# Refining an antibody Fv against an ASCH domain protein

The starting design was an antibody Fv modelled against an ASCH domain-containing protein from Methanobacteriaceae. Every structure and binding outcome described here was predicted by computation, not measured.

Target sequence: MAKIAFYRVSGSKKKDKLIEVDDKYIGLQNRREGALIVKFRGPEDDLMEIHDFFQALDDAESVPVDIDSTGPVEYYFRGISPLSDETDEGLPIKTFDVTLQLRRELL

Starting design: VH: QVQLQQSAAELARPGASVKMSCKASGYIFTDFPMHWVKQRPGQGLEWIGYIDPKNGKTEYNQNFKDKTTLTADKSSSTAYMQLNSLTSEDSAVYYCAREGLRGKLTYWGQGTLVTVSA VL: DIVLTQSPASLAVSLGQRATISCRASESLDKYGYDYLNWFQQTPGQPPKLLIYGASRLFSGVPARFSGSGSGTDFSLNIHPMEEDDTAMYFCQQNSKLPLTFGGGTKLEIK

Predicted complex (target, then binder):
């Protein structure tokens, strides 16, 4: 089972320092020009919880990401898209994107 | 509109087996583990185990490992629990519950009452 | 196994007043600042209903008069103001590690 772990690190005043997101909540992930773009998808209740985690981040806040338990790689928060309503096999779901930048100096 | 519809109450004799069902609708069945919980009359809640319907992986509370078998049928979006070698201690309401993000049990079936009497 | 100890076992509260139920865990439920402690309400003949997750996070559709607090090993559920519909059993539950375990329950009723 593939999981992506998203951390909030030192300097954050927010208590919740980790969210692990199972593969079932990941629609797509793309890497372009030092950015990691993750599309989240799923039922409203779970997806709102993921959205709230990222919506609480400050611009350029450090977000180490551990993909497939290979060890954390530091990214910096760049943005979150609006929630969208979609359907999957006739069932209502929510989606949104998060954009993370690989190096702070390149922002 | 997530719904978990459980099978009807069972009346069984000691030593028999019963198999109950939990039919899921309103979500993609294979995406979420299904948990089972026991509640004896006037008593608390006891976790039995879960099944991951994607791959059939199970985890059991040690207290239920030799008592229960969890299965799932992807084609019918139905999870099953079989109780073997029934005794009066197995008389209880049995719930199915779907696991969500961070493992919380967000949606529950209405329960299946099992009564074991001679 | 993580043991959850609820107190009191039974509580009667006047309409409009505050009800407070405590839950103590035999070991810390914190992982990276998230407490894996949930609260459930159960009315007779009904399945448990999730009220609070992550110790203090209100589940969707649950009235704001329910609140949770605490961290680590000591947790509380508060109901203020108490309403007639709140007469029920309340259980804390941990999902920090398997096996999942529940507190023994608290019966809450109108005084």
């Amino acid at each position: 089972m593939a999981k992506i772990a998203f951390y909030r690190v030192s300097g954050s005043k927010k208590k919740d320092k980790l969210i692990e997101v199972d593969d079932k909540y990941i629609g797509l992930q793309n890497r372009r020009e030092g950015a990691l773009i993750v599309k989240f998808r799923g039922p409203e209740d779970d997806l709102m919880e993921i959205h709230d985690f990222f919506q609480a981040l400050d611009d350029a806040e450090s977000v180490p990401v551990d993909i497939d338990s290979t060890g954390p790689v530091e990214y910096y928060f760049r943005g979150i898209s609006p929630l969208s309503d979609e359907t999957d096999e006739g069932l209502p779901i929510k989606t949104f994107d998060v954009t993370l930048q690989l190096r702070r100096e390149l922002l | 509109q997530v719904q978990l519809q459980q099978s009807a109450a069972e009346l069984a004799r000691p030593g028999a087996s019963v198999k109950m069902s939990c039919k899921a609708s309103g979500y993609i069945f294979t995406d979420f583990p299904m948990h089972w919980v026991k509640q004896r009359p006037g008593q608390g809640l006891e976790w039995i185990g879960y099944i991951d319907p994607k791959n059939g992986k199970t985890e059991y509370n040690q207290n239920f490992k030799d008592k229960t078998t969890l299965t799932a049928d992807k084609s019918s979006s139905t999870a099953y629990m079989q109780l073997n070698s029934l005794t009066s201690e197995d008389s209880a309401v049995y719930y199915c519950a779907r696991e969500g993000l961070r493992g919380k049990l967000t949606y529950w079936g209405q329960g299946t009452l099992v009564t074991v009497s001679a | 196994d993580i043991v959850l100890t609820q107190s009191p076992a039974s509580l009667a509260v006047s309409l409009g007043q505050r009800a407070t139920i405590s839950c103590r865990a035999s070991e810390s439920l914190d992982k990276y600042g998230y407490d894996y402690l949930n609260w459930f309400q159960q009315t007779p003949g009904q399945p448990p209903k999730l009220l609070i997750y992550g110790a203090s996070r209100l589940f969707s559709g649950v009235p704001a008069r329910f609140s949770g607090s605490g961290s680590g090993t000591d947790f509380s559920l508060n109901i203020h103001p108490m309403e007639e519909d709140d007469t029920a059993m309340y259980f804390c539950q941990q999902n920090s590690k398997l096996p999942l375990t529940f507190g023994g329950g608290t019966k809450l009723e109108i005084k």

HC and LC mark the antibody's heavy and light chains, each numbered sequentially rather than by an antibody scheme.

CDR-H3 sat at the centre of the site, with HC Leu101 against the target's helical residues Tyr25, Asp46, Glu49 and Ile50. Around it, HC Arg98, HC Arg102, HC Lys104 and LC Arg57 formed salt bridges to an acidic patch of target Asp16, Asp46 and Glu49. CDR-H1 covered target Lys24 and Pro43, while CDR-L1 reached target Lys17 and Leu18. Each variant was built on the baseline, the best design so far, and compared with it.

## 1. HC Phe32Asn and LC Tyr32Val/Gly33Asp

HC Phe32 rested against target Lys24, Tyr25 and Pro43. LC Tyr32 contacted target Tyr7 and Leu18 and shared a backbone hydrogen bond with Lys17, while LC Gly33 grazed target Lys15 and Asp16.

Computed binding went down, and the variant was dropped. HC Asn32 hydrogen-bonded to target Tyr25 and Asp46 and LC Asp33 met target Lys17, but the backbone bond disappeared, as did CDR-H3 salt bridges to target Asp16 and Asp46. The new contacts probably did not repay these losses.

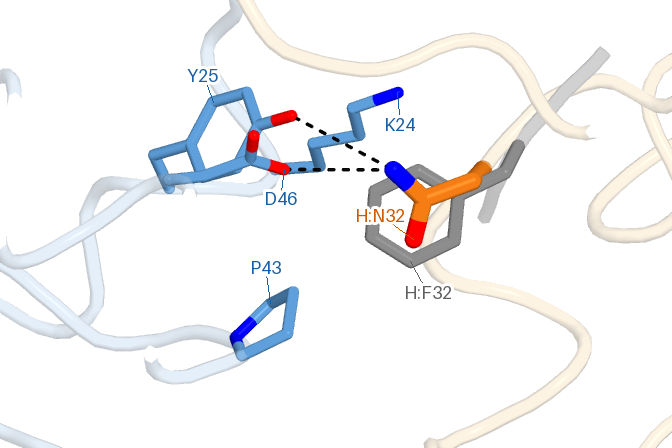
HC Phe32Asn, with the old side chain gray, the new one orange, and target Lys24, Tyr25, Pro43 and Asp46 blue. These views use one predicted model apiece and draw its polar contacts as dashes; the text follows the consensus of the predictions, so the two can differ.

## 2. HC Pro33Asp

HC Pro33, in CDR-H1, only brushed target Lys24. Its replacement was predicted to be very harmful and was not kept. No reliable complex emerged, so contacts could not explain the result; in this background, the loop may have needed proline's rigidity.

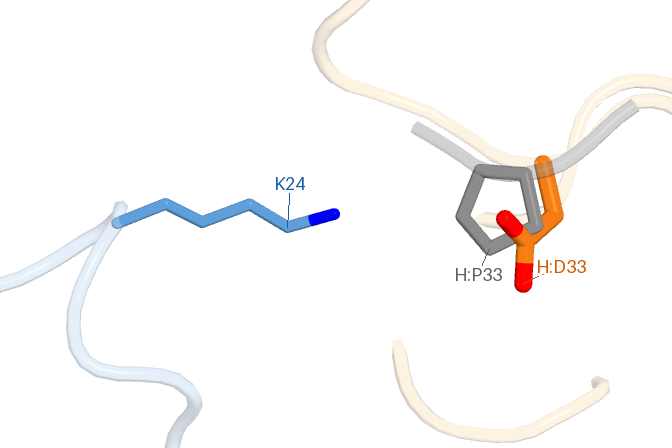
HC Pro33Asp beside target Lys24.

## 3. LC Gly33Arg/Tyr34Arg/Tyr53Arg

LC Gly33 lay near target Lys15 and Asp16, LC Tyr34 leaned on target Asp16, and the framework residue LC Tyr53 met target Glu49.

Computed binding fell sharply, leaving the baseline unchanged. The Fv could not be placed with confidence. Although arginine complements acids, the added charges may have repelled nearby basic residues on both partners.

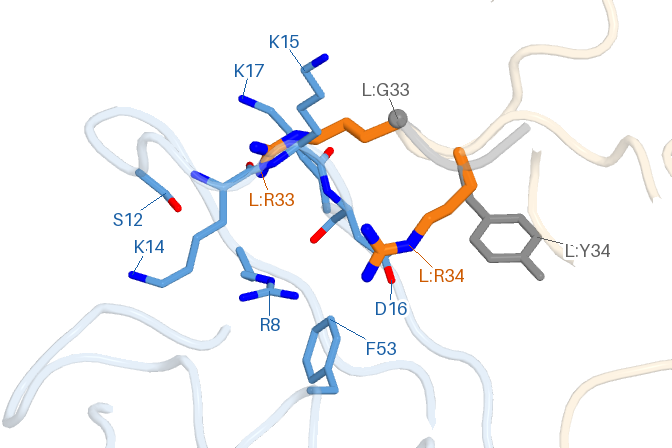
LC Gly33Arg/Tyr34Arg laid onto the baseline pose, near target Lys14, Lys15, Asp16 and Lys17.

## 4. HC Asp31Gly/Pro33Ile and LC Tyr32His

HC Asp31 touched target Lys24 and made a backbone hydrogen bond to it, with HC Pro33 close by. LC Tyr32 engaged target Tyr7, Lys17 and Leu18.

The combination was predicted to be strongly harmful and was discarded. Without a dependable pose, the cause stayed unclear, though adding glycine while removing proline could have loosened CDR-H1.

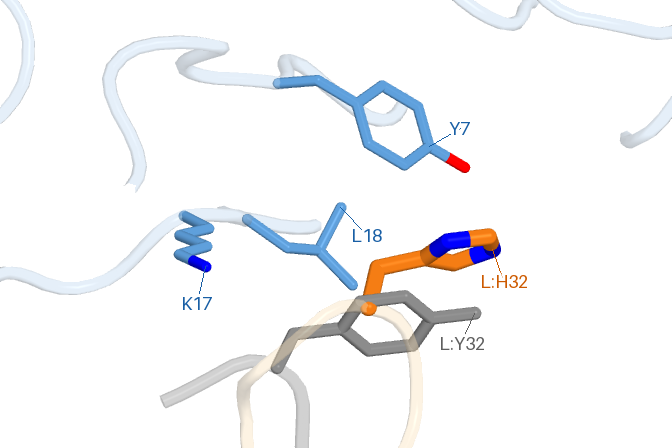
LC Tyr32His with target Tyr7, Lys17 and Leu18.

## 5. HC Arg102Ser and LC Tyr53Phe

HC Arg102 bridged to target Asp16 and Glu49, hydrogen-bonded to the Leu18 backbone and lay against Ile19. LC Tyr53 contacted target Glu49.

Computed binding went far down, and the baseline stood. No convincing arrangement was found. Serine, short and neutral, probably could not replace the arginine's network, although the lost tyrosine hydroxyl may also have mattered.

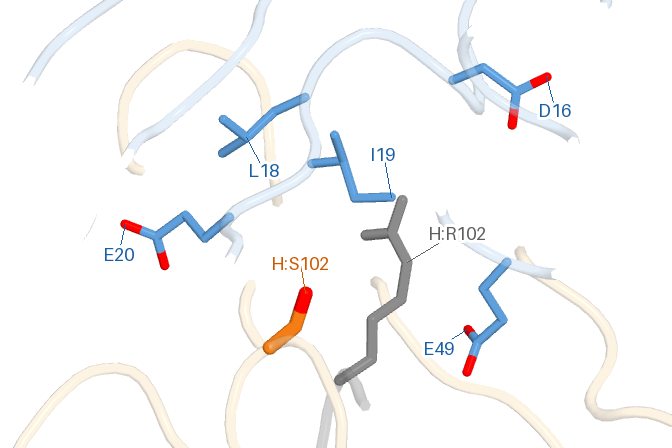
HC Arg102Ser with target Asp16, Leu18, Ile19 and Glu49.

## 6. HC Phe32Asp/Thr106Ser

HC Phe32 covered target Lys24, Tyr25 and Pro43, while HC Thr106 in CDR-H3 skimmed target Asp45.

This pair was predicted to be harmful and was set aside. HC Asp32 formed a salt bridge with target Lys24, and HC Ser106 made no stable contact. The charge pair seemingly did not compensate for the lost packing.

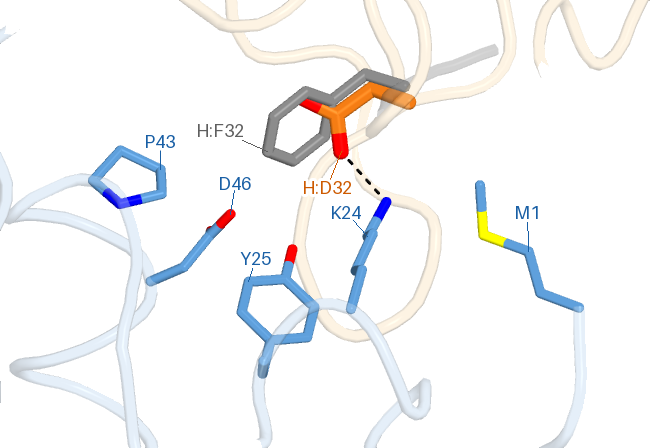
HC Phe32Asp with target Lys24, Tyr25, Pro43 and Asp46.

## 7. HC Phe32His

The phenyl ring over target Lys24, Tyr25 and Pro43 became a smaller, more polar imidazole. Computed binding dropped steeply, so phenylalanine stayed. The model gave no trustworthy contacts to explain why histidine fared so poorly in this setting.

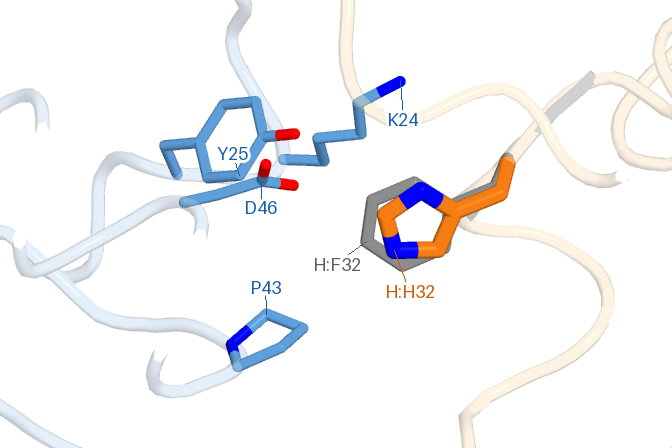
HC Phe32His laid onto the baseline pose, with target Lys24, Tyr25, Pro43 and Asp46.

## 8. HC Leu101Phe

HC Leu101 nestled among target Tyr25, Asp46, Glu49 and Ile50, making backbone hydrogen bonds to Tyr25 and Asp46.

The mutation was predicted to be helpful and entered the baseline. HC Phe101 kept the packing and the bond to target Asp46, and also reached target Ile19, which HC Arg102 released. The larger ring probably filled this partly hydrophobic site better, outweighing the loss of the Tyr25 bond and of LC Tyr32's contact with target Tyr7.

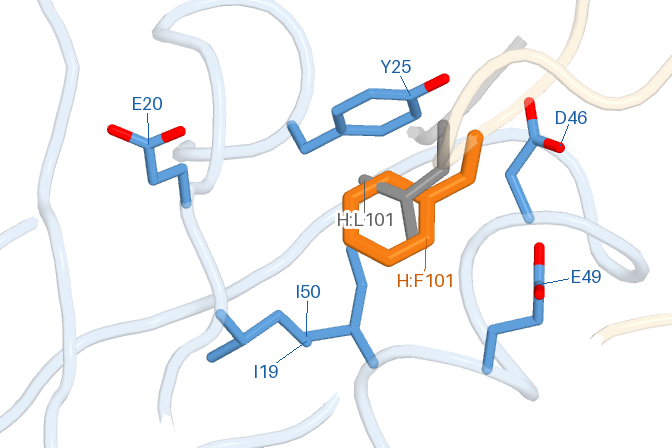
HC Leu101Phe among target Ile19, Tyr25, Asp46, Glu49 and Ile50.

## 9. HC Phe32His and LC Phe59Tyr/Leu98Arg

HC Phe32 still lay on target Lys24, Tyr25 and Pro43. LC Phe59 in CDR-L2 touched target Asp45, and LC Leu98 in CDR-L3 had no lasting target contact.

Computed binding went up, and all three mutations were carried forward. HC His32 retained target Tyr25 and Pro43, LC Tyr59 hydrogen-bonded to target Asp45, and HC Asp31 gained a salt bridge to target Arg41. LC Arg98 found no steady partner. The new polar contacts may have helped. Given variant 7, histidine's effect apparently depended on the accompanying mutations or on HC Phe101.

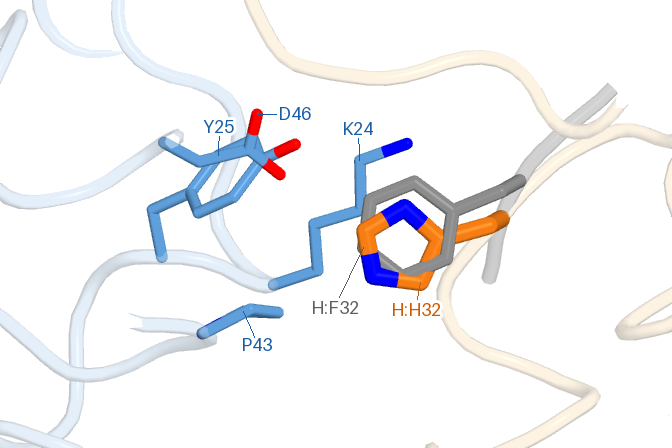
HC Phe32His with target Lys24, Tyr25, Pro43 and Asp46.

## 10. HC Tyr107Phe and LC Tyr53Ile

HC Tyr107 in CDR-H3 now only grazed target Asp45, while LC Tyr53 rested on target Glu49.

The variant was predicted to be very harmful and was abandoned. Its placement was uncertain. As in variant 5, removing LC Tyr53 may have been costly, but neither variant isolated that change.

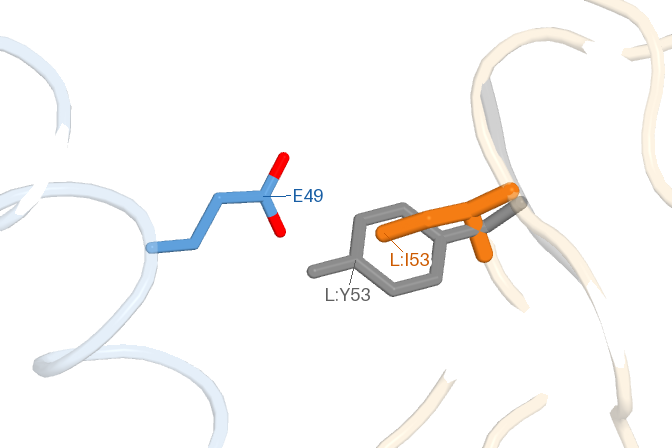
LC Tyr53Ile laid onto the baseline pose, beside target Glu49.

## 11. HC Pro33Asp and LC Asn95Ser

HC Pro33 lightly touched target Lys24, and LC Asn95 in CDR-L3 made no consistent target contact.

Computed binding rose, making this the baseline. HC Asp33 and HC Asp52 of CDR-H2 both formed salt bridges to target Lys24, while LC Ser95 remained unengaged. HC Asp31 let go of that lysine, and HC Arg102 lost its bridge to target Glu49. Surrounding the lysine with carboxylates plausibly drove the gain, but the contrast with variant 2 suggested that it required LC Ser95 or the earlier mutations.

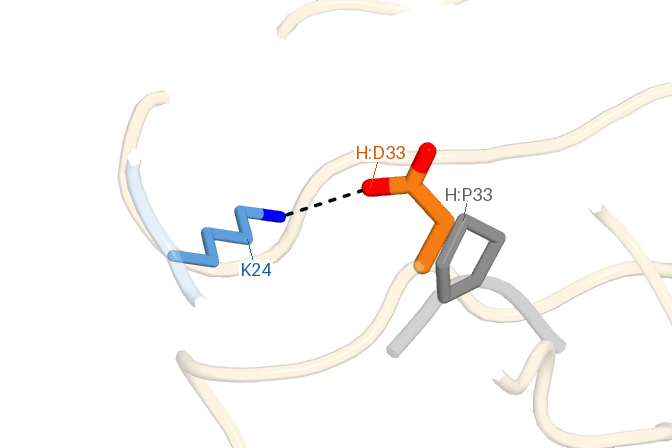
HC Pro33Asp next to target Lys24.

## 12. HC Gly26Asp/Phe101Tyr and LC Tyr34Leu

HC Phe101 now contacted target Ile19, Glu20, Val21, Tyr25, Asp46, Glu49 and Ile50. HC Gly26 in CDR-H1 brushed target Leu91, and LC Tyr34 skimmed target Asp16 and Glu49.

Computed binding went down markedly, and none of the mutations was kept. No reliable pose resulted. Burying a hydroxyl among nonpolar side chains may have been unfavorable, though the other mutations could have contributed.

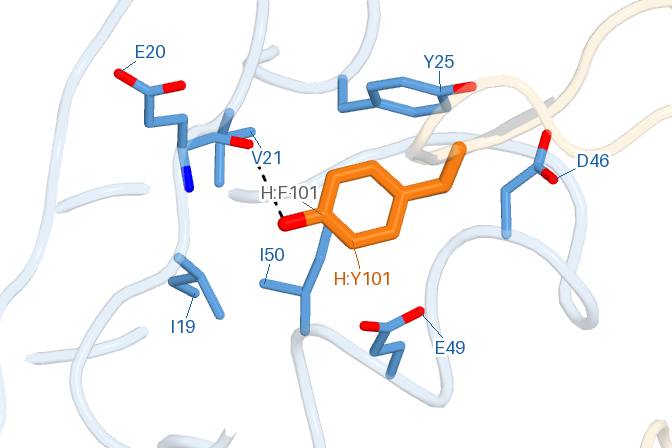
HC Phe101Tyr among target Ile19, Val21, Tyr25, Asp46, Glu49 and Ile50.

## 13. LC Tyr32Val/Tyr59Arg

LC Tyr32 lay against target Lys17 and Leu18, bonding backbone to backbone with Lys17. LC Tyr59 by now made only slight contact with target Asp45.

These mutations were predicted to be harmful, so the baseline held. LC Val32 kept the packing but lost the backbone bond, and LC Arg59 gained no stable partner. HC Tyr107 hydrogen-bonded to target Asp45, but the salt bridges to target Lys24 vanished, perhaps because the Fv shifted.

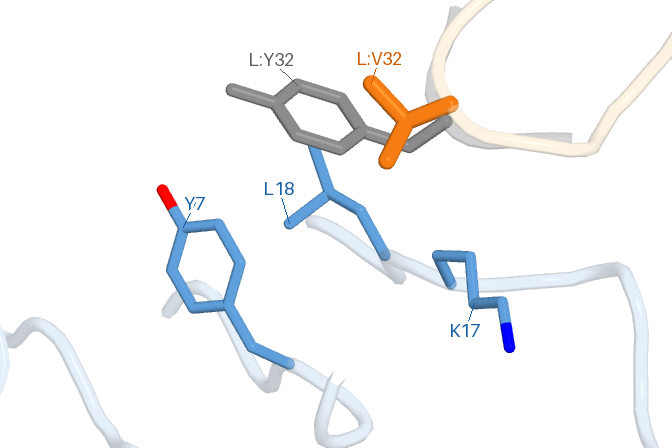
LC Tyr32Val with target Tyr7, Lys17 and Leu18.

## 14. HC His32Asn/Asp33Pro/Thr106Ser

HC His32 sat on target Tyr25 and Pro43, HC Asp33 paired with target Lys24, and HC Thr106 grazed target Asp45.

Computed binding declined, and the variant was rejected. HC Asn32 hydrogen-bonded to target Asp46, HC Arg98 switched from target Asp46 to Asp45, and HC Lys54 bridged to target Asp23. These contacts probably did not offset losing the ring packing and the HC Asp33 salt bridge.

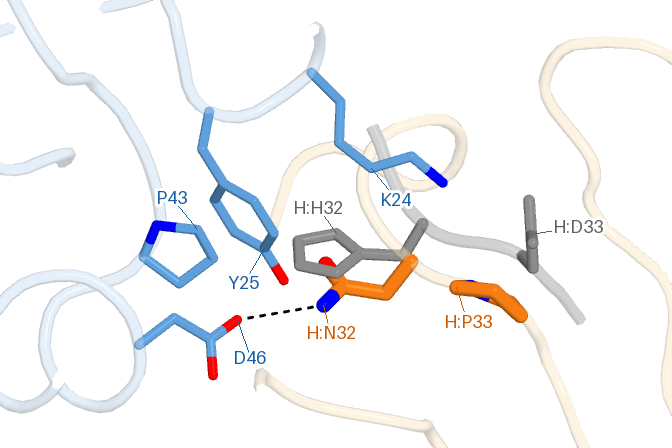
HC His32Asn/Asp33Pro with target Lys24, Tyr25, Pro43 and Asp46.

## 15. HC Phe101Tyr/Arg102Val

HC Phe101 filled the site around target Tyr25 and Ile50, while HC Arg102 held target Asp16 and the Leu18 backbone.

The pair was predicted to be severely harmful and was not adopted. No credible complex was obtained. An added hydroxyl, a lost positive charge, or both may have disrupted the CDR-H3 anchor.

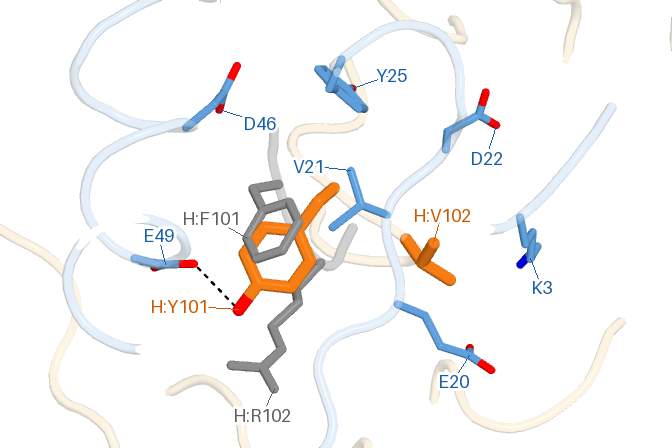
HC Phe101Tyr/Arg102Val with target Glu20, Val21, Tyr25, Asp46 and Glu49.

## The final design and its lessons

Variant 11 was the best design, with computed binding far above the start and a confidently predicted interface. It carried HC Phe32His/Pro33Asp/Leu101Phe and LC Phe59Tyr/Asn95Ser/Leu98Arg.

Final design: VH: QVQLQQSAAELARPGASVKMSCKASGYIFTDHDMHWVKQRPGQGLEWIGYIDPKNGKTEYNQNFKDKTTLTADKSSSTAYMQLNSLTSEDSAVYYCAREGFRGKLTYWGQGTLVTVSA VL: DIVLTQSPASLAVSLGQRATISCRASESLDKYGYDYLNWFQQTPGQPPKLLIYGASRLYSGVPARFSGSGSGTDFSLNIHPMEEDDTAMYFCQQSSKRPLTFGGGTKLEIK

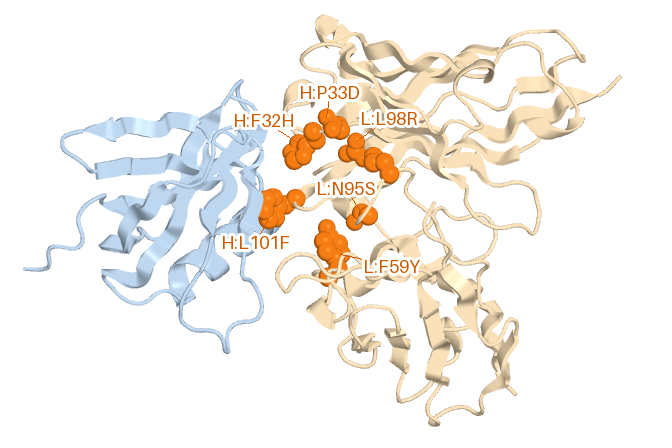
The final complex, with the target pale blue, the binder pale orange and side chains that differ from the start as orange spheres.

The predictions favored a nonpolar aromatic ring at HC 101, against target Ile19, Val21, Tyr25 and Ile50; this was the only gain traced to a single mutation. Around it, they favored basic side chains at HC 98, 102 and 104 and LC 57, facing target Asp16, Asp46 and Glu49. At the flanks, the preferred design had a ring at HC 32 over target Tyr25 and Pro43, acids at HC 33 and 52 for target Lys24, an acid at HC 31 for target Arg41, and tyrosines at LC 32 and 53.

The predictions disfavored variants with asparagine or aspartate at HC 32, tyrosine at HC 101, clustered new LC arginines, or replacements of HC Arg102, LC Tyr32 or LC Tyr53, although all were tested only in combinations. HC His32 and HC Asp33 were each predicted to be very harmful alone in the starting design, and were favored only alongside other mutations.